# Nanobody design against an Actinosynnema anti-sigma factor antagonist

The nanobody covers a largely helical surface of an anti-sigma factor antagonist from Actinosynnema. The site runs along one helix rich in serine and alanine, and takes in neighboring helical segments and loops.

Target sequence: MDGQTGAVTRESDGVLITRITGEVDAASTDPIRAEVLDQLDQATGALVLDLREVVFFGSSGISLLAESYARAQRRGLALAVVADQRAVLRPLQVTGMADSLLIKPTLDEAVEAVRAQARQG

Starting nanobody (VHH, 116 residues): QVQLVESGGGLVQPGGRLRLSCAASGFTSPPTIMQWYRQSPGTERELVAAILLRIGEPDYGDSVKGRFTISRDNAKTTVYLEMNSLKPEDTATYYCSALQGLDFYWGRGTQVTVSS

This is the structural model for those sequences.
Amino acid sequence: MDGQTGAVTRESDGVLITRITGEVDAASTDPIRAEVLDQLDQATGALVLDLREVVFFGSSGISLLAESYARAQRRGLALAVVADQRAVLRPLQVTGMADSLLIKPTLDEAVEAVRAQARQG
Amino acid sequence: QVQLVESGGGLVQPGGRLRLSCAASGFTSPPTIMQWYRQSPGTERELVAAILLRIGEPDYGDSVKGRFTISRDNAKTTVYLEMNSLKPEDTATYYCSALQGLDFYWGRGTQVTVSS
């Protein structure tokens, strides 16, 4: 039961937090993508993607992050990623995508980062 | 001008093989990811396979694992999809896509028909 692939969103103090769990690959990405993009369309200020429970993060995960950032930019939303594990960080680093993303190792840091970003915009 | 050109589609019997190619041109630097989607009439587009161009790491949908292989030729900015053990359910238009930065690019598609 635990470790099943999926995405669940909650709100904390005006920040939407979507937690993604399991393997993010071509087989699993469609429902995860649908949840993330729906939350981006509903968000009023910020979204945090919490990836700390992701155990595999391939090209479809990178594509999802790219699409999410583009949509957040069009909507004027702050977007941050929580990740602290090699399964997520290494693919982002080797592709150069990490330089384009706001990545923090903890949820608290990510929430503060999106709040700081929202205050500047 | 960025272009993605798919080729290699056709009509094949169940159990047959095809090799699709997608040649990318017009990029000032190589895309991060190239991928194949497919779509049948009346359905949503399905991700079939993707590859991180820099390191060659592939990713496959469940319906094609073990039957399809994505590969790359970075010198030509080209990706291939080797399709083995084809089934009628694989019948679709296959689209090539590339990610560069935050921008997605799409080809016009190539038809694959698997007919019993």

Residues are numbered sequentially along each chain, not by an antibody scheme, and all substitutions are in the binder. The structures are modeled, so every binding effect drawn from them is a prediction rather than a measurement. Each design is made from, and compared with, the best design so far, called the parent.

## Design 1: G101→F

G101, in CDR3, only grazes target A66 and M97. In the model, the G101→F variant looks like a worse binder than the parent, so glycine stays. The phenylalanine makes no closer contact with either residue. It may add bulk with nothing to rest against, or the loop may need the flexibility of glycine.

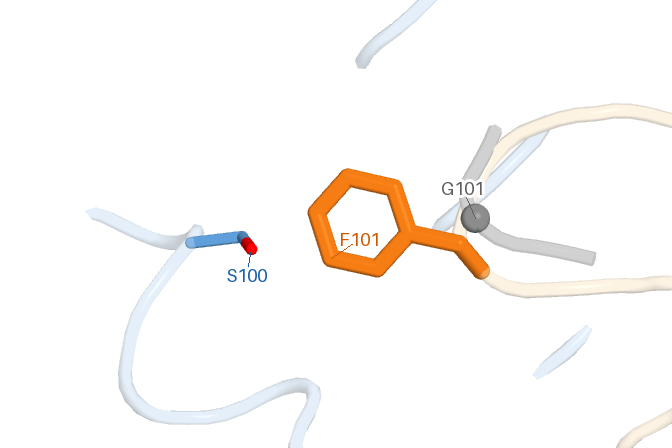
G101→F beside target S100, with the old side chain in gray, the new one in orange and the target in blue. Dashes in these pictures mark polar contacts in a single prediction; the text follows the consensus of the predictions, so the two can differ.

## Design 2: A50→Y/F104→D

A50 in CDR2 brushes target S59, while F104 in CDR3 lies against target S63, A66 and E67. In terms of predicted binding, A50→Y/F104→D makes the binder far inferior to the parent, and neither substitution is kept. The variant cannot be placed reliably on the target. Tyrosine may crowd the interface, and aspartate would replace a packing ring with a negative charge near target E67, but the two effects cannot be separated.

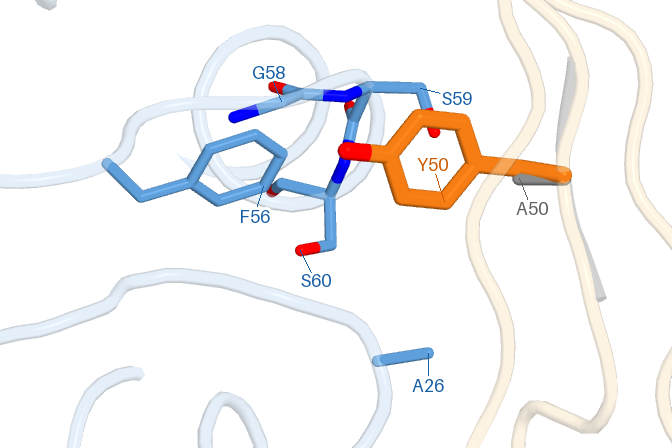
A50→Y laid onto the parent's pose, with target A26, F56, G58, S59 and S60.

## Design 3: T32→R

T32 in CDR1 rests on target T95. The T32→R variant is weighed against the parent, and its predicted binding is judged about equivalent, so the parent stands. Arginine hydrogen-bonds to the backbone of target T95 and G96 and to target S100, and lies against target M97. The cost of ordering and desolvating a long, charged side chain may cancel what these contacts add.

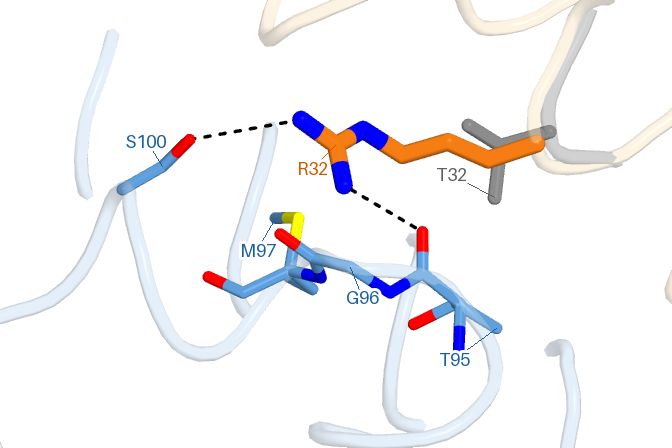
T32→R with target T95, G96, M97 and S100.

## Design 4: L102→I

L102 in CDR3 sits against target A66 and Y69. As a variant of the parent, L102→I is predicted to be a weaker binder, and it is dropped. Isoleucine keeps target Y69 but loses A66, while binder Q35 gains a hydrogen bond to target S63. Since the two side chains are equal in size, shape is the likely cause: isoleucine branches closer to the backbone and seems to span this patch less well.

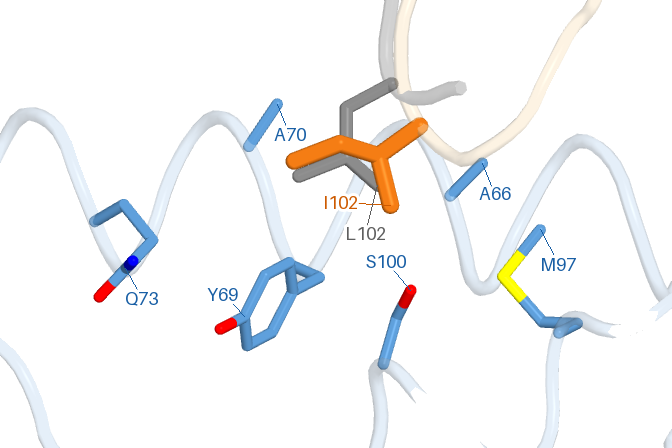
L102→I among target A66, Y69, M97 and S100.

## Design 5: G101→P/F104→Y

In CDR3, G101 skims target A66 and M97, and F104 covers target S63, A66 and E67. The modeled G101→P/F104→Y variant looks like a worse binder than the parent and is set aside. Proline only grazes target M97. Tyrosine touches target S63 and hydrogen-bonds to its side chain and backbone, but no longer covers A66 or E67. Trading that packing for polar contacts may be a poor exchange, or proline may distort the loop.

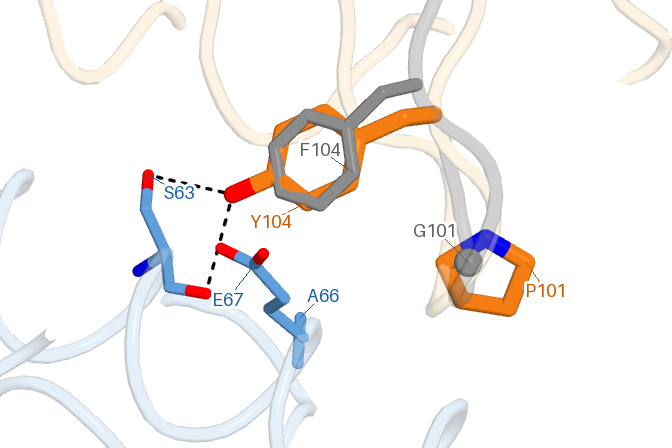
G101→P/F104→Y with target S63, A66 and E67.

## Design 6: I33→F/I51→L

I33 in CDR1 nestles against target S59, I62 and S63, whereas I51 in CDR2 hardly reaches target S59. For binding the target, I33→F/I51→L is expected to leave the binder far inferior to the parent, so both isoleucines remain. No dependable bound structure emerges. A ring at position 33 may be too bulky so close to the helix, though the substitution at 51 could also disturb CDR2.

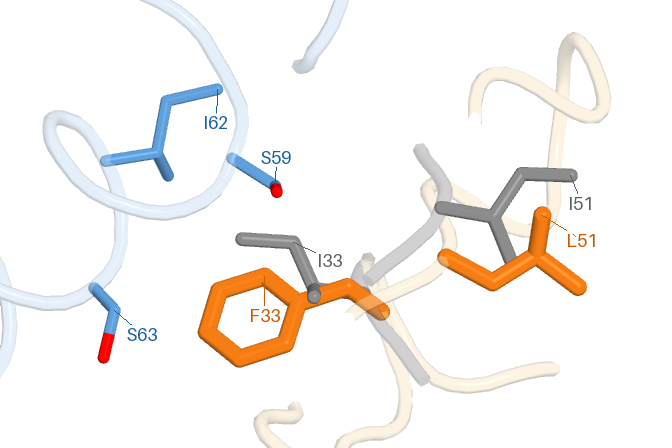
I33→F/I51→L with target S59, I62 and S63.

## Design 7: I33→S/E57→F

Here I33, resting on target S59, I62 and S63, is replaced together with E57 of CDR2, which lightly touches target F56. Set against the parent, the I33→S/E57→F variant has far worse computed binding and is discarded. Its position on the target is uncertain, so new contacts cannot be read. Serine probably gives up the nonpolar packing of isoleucine, but the phenylalanine at 57 may share the blame.

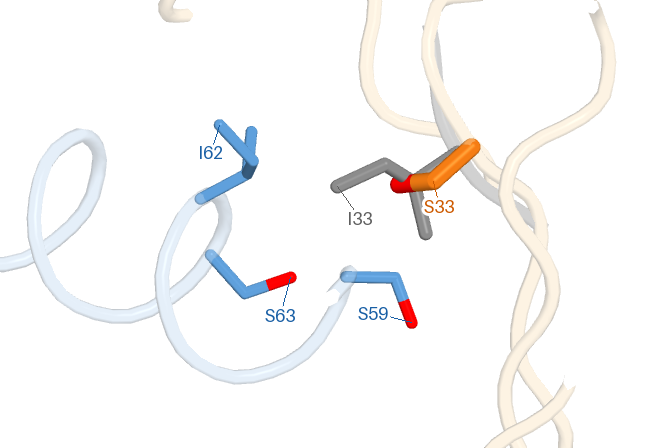
I33→S with target S59, I62 and S63.

## Design 8: D59→R

D59 in CDR2 touches target D25 and A26, and hydrogen-bonds to the target's A26 backbone and to its S60. Its negative charge lies close to that of target D25. As a variant of the parent, D59→R is predicted to be a far weaker binder, and aspartate stays. The model finds no convincing way to seat the variant. Arginine could in principle pair with target D25, but it is much longer and cannot accept hydrogen bonds as aspartate does, which probably matters more.

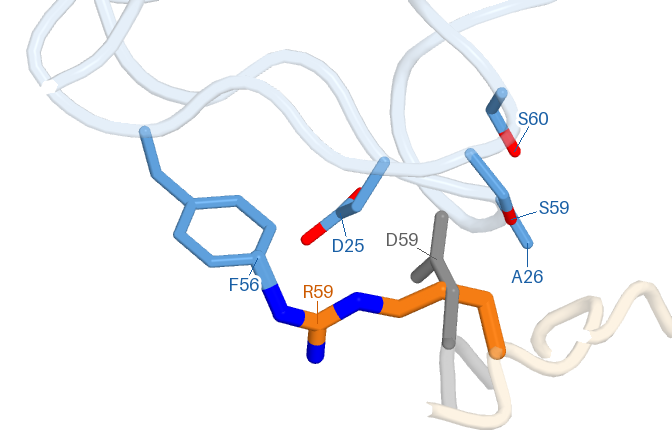
D59→R with target D25, A26, F56, S59 and S60.

## Design 9: L102→F

The parent's L102 contacts target A66 and Y69 from CDR3. In the model, the L102→F variant looks like a better binder than the parent, and it becomes the new parent. Phenylalanine keeps both contacts and also reaches target M97, S100 and L101. Its broad, flat ring appears to fill a mostly hydrophobic patch between helical segments that leucine only partly covers.

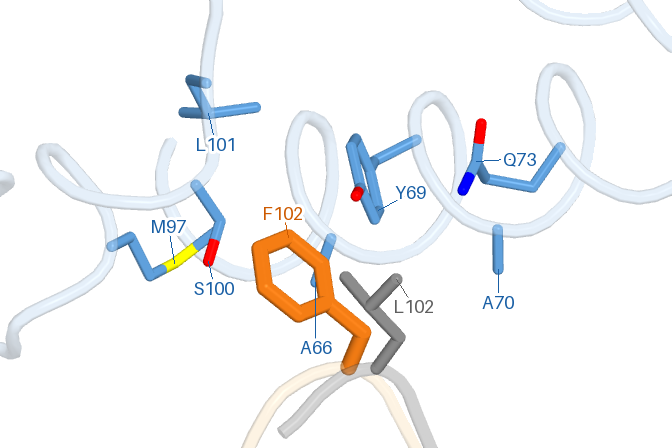
L102→F among target A66, Y69, M97, S100 and L101.

## Design 10: F102→T

F102 now spans target A66, Y69, M97, S100 and L101. In terms of predicted binding, F102→T makes the binder far inferior to the parent, so phenylalanine is retained. Threonine reaches only target Y69 and M97. Elsewhere, binder R54 loses its hydrogen bond to the backbone of target V94, and binder Q35 gains one to target S63. A small, polar side chain probably leaves much of the patch unfilled.

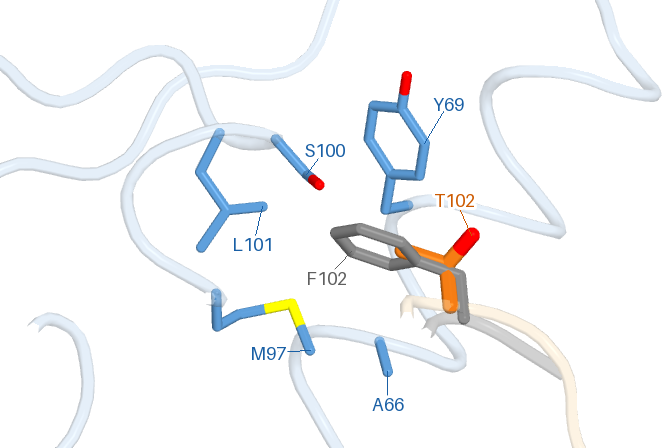
F102→T with target A66, Y69, M97, S100 and L101.

## Design 11: G101→D/F104→P

G101 has only glancing contact with target A66, while F104 lies across target S63, A66 and E67. The G101→D/F104→P variant is compared with the parent, and its modeled binding is judged far worse. It has no trustworthy placement on the target and is not carried forward. Proline removes the aromatic ring and constrains the backbone, while aspartate adds charge beside a nonpolar patch, so either could upset CDR3.

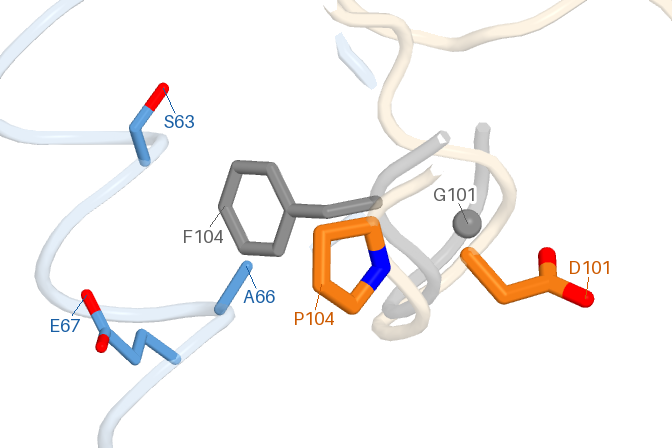
G101→D/F104→P with target S63, A66 and E67.

## Design 12: I33→F/G101→D

In this parent, I33 rests on target S59 and I62, and G101 brushes target A66. The modeled I33→F/G101→D variant looks like a far worse binder, and the parent is unchanged. F33 touches target S59, I62 and S63, D101 makes no lasting contact, and binder E57 settles against target F56. These contacts do not explain the loss. Each substitution also appears in another design that fares badly, but neither is tested alone.

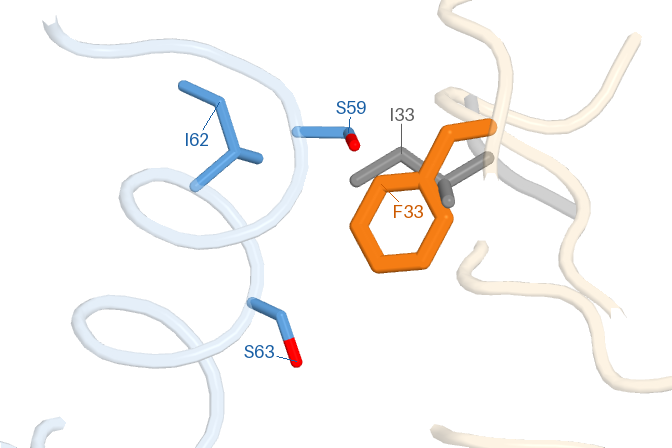
I33→F with target S59, I62 and S63.

## Design 13: T32→R/R54→A

T32 in CDR1 touches target T95, while R54 in CDR2 leans on target V94 and hydrogen-bonds to its backbone. For binding the target, T32→R/R54→A is predicted to make the binder superior to the parent, and both substitutions are carried forward.

R32 hydrogen-bonds to the backbone of target T95 and G96 and lies along T95 and M97, while A54 scarcely reaches target V94. Binder I33 and E57 gain packing against target S63 and F56, respectively. Arginine is a good donor to backbone carbonyls, yet T32→R alone makes little difference in design 3. Removing R54 may relieve crowding or repulsion between arginines on the same stretch of target. However, R54→A is never tested alone and the parent now carries F102, so the gain belongs to the pair.

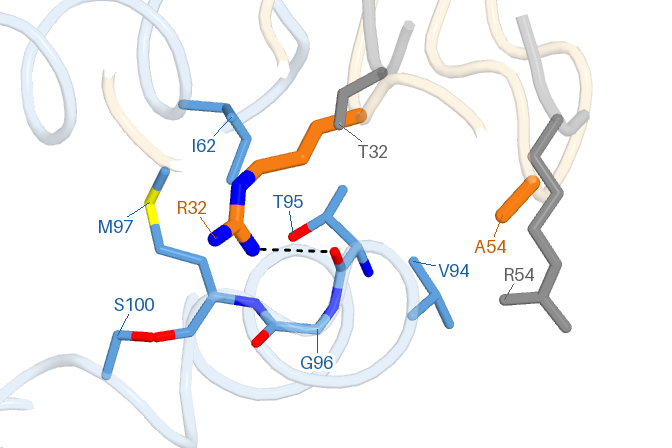
T32→R/R54→A with target V94, T95, G96 and M97.

## Design 14: F102→H

The F102 ring covers target A66, Y69, M97, S100 and L101. When the F102→H variant is weighed against the parent, its predicted binding is judged far worse, and it is rejected. Histidine keeps target A66, Y69 and M97 and hydrogen-bonds to S100, but loses L101. The hydrogen bond probably cannot repay the cost of burying a smaller, more polar ring, which suggests that aromatic shape alone is not enough here.

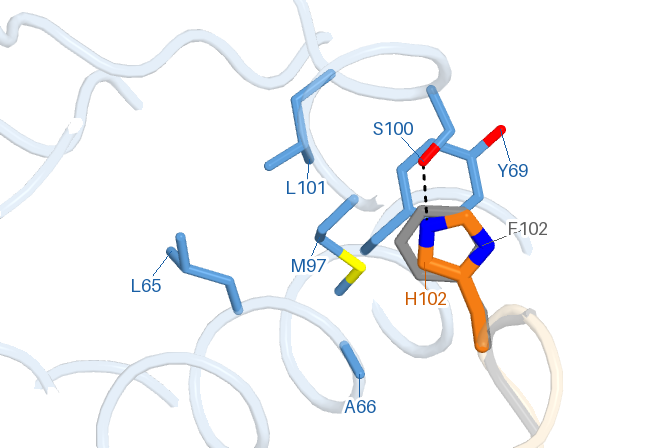
F102→H with target A66, Y69, M97, S100 and L101.

## Design 15: R32→W/F102→W

R32 hydrogen-bonds to the backbone of target T95 and G96 and touches T95 and M97, while F102 occupies the patch between target A66 and L101. As a variant of the parent, R32→W/F102→W is expected to be a weaker binder, and neither tryptophan is kept. W32 retains the arginine's contacts except the bond to target G96, and W102 touches the same residues as phenylalanine. The lost bond, an oversized ring at 102, or both could be responsible.

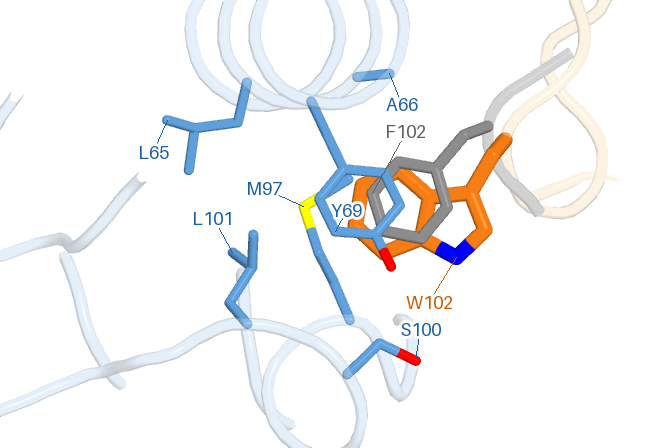
F102→W with target L65, A66, Y69, M97, S100 and L101.

## Design 16: L52→I

L52 in CDR2 lies against target G58 and S59. In the model, the L52→I variant looks like a better binder than the parent and takes its place. Isoleucine keeps target S59 and gives up G58, so the contacts do not account for the gain. Its more restricted side chain might help hold CDR2 in a suitable shape.

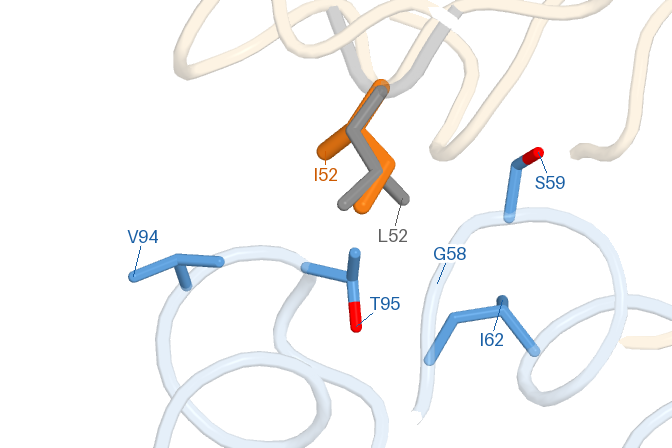
L52→I with target G58, S59, I62, V94 and T95.

## Design 17: D59→L

D59 still touches target D25 and A26 and hydrogen-bonds to the target's A26 backbone and S60. In terms of computed binding, D59→L makes the binder far inferior to the parent, and aspartate is kept. Leucine rests against target D25, A26 and F56 but forms neither hydrogen bond. Binder E57 loses its packing against target F56, and binder Q35 gains a hydrogen bond to target S63. As with arginine, the likely problem is the loss of a short hydrogen-bond acceptor.

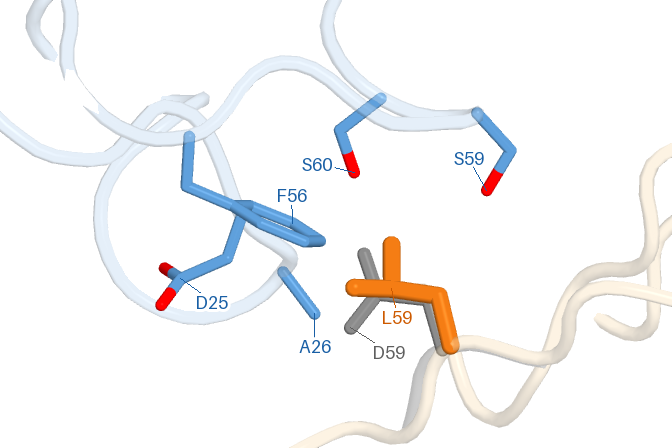
D59→L with target D25, A26, F56, S59 and S60.

## The resulting nanobody

The best design overall is design 16, which carries T32→R/L52→I/R54→A/L102→F. It is predicted to bind far better than the starting nanobody, and its interface is modeled with confidence.

Final sequence: QVQLVESGGGLVQPGGRLRLSCAASGFTSPPRIMQWYRQSPGTERELVAAIILAIGEPDYGDSVKGRFTISRDNAKTTVYLEMNSLKPEDTATYYCSALQGFDFYWGRGTQVTVSS

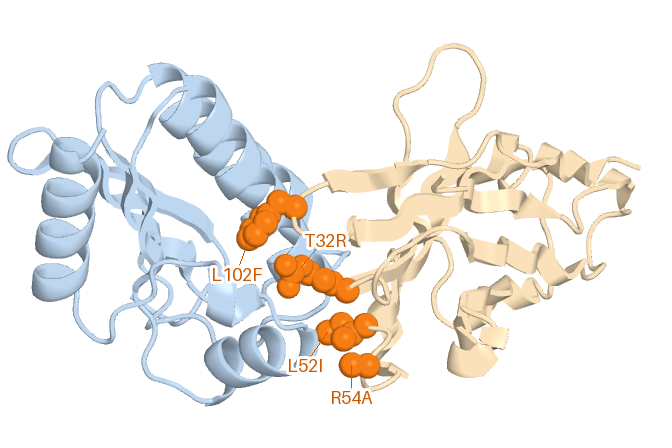
The whole final complex, with the target in pale blue, the binder in pale orange and the side chains that differ from the start as orange spheres.

## What this target wants from a binder

The predictions favor a hydrophobic ring at binder position 102, where phenylalanine covers target A66, Y69, M97, S100 and L101. They also favor aspartate at 59, hydrogen-bonded to the target's A26 backbone and S60, despite the nearby target D25. Isoleucine is preferred to leucine at 52, and arginine at 32, reaching the backbone of target T95 and G96, is favored in combination with alanine at 54.

Along the target helix, the predictions support keeping the nonpolar packing of binder I33 and F104, although both are only ever replaced alongside another residue. Binder G101 is also best left alone, since every design that replaces it does worse.

The changes to avoid are smaller or polar side chains at 102, a long cation or a hydrophobe at 59, and bulk at 101. Extra hydrogen bonds are no guarantee either, as several designs gain one to target S63 or S100 and are still predicted to bind more weakly.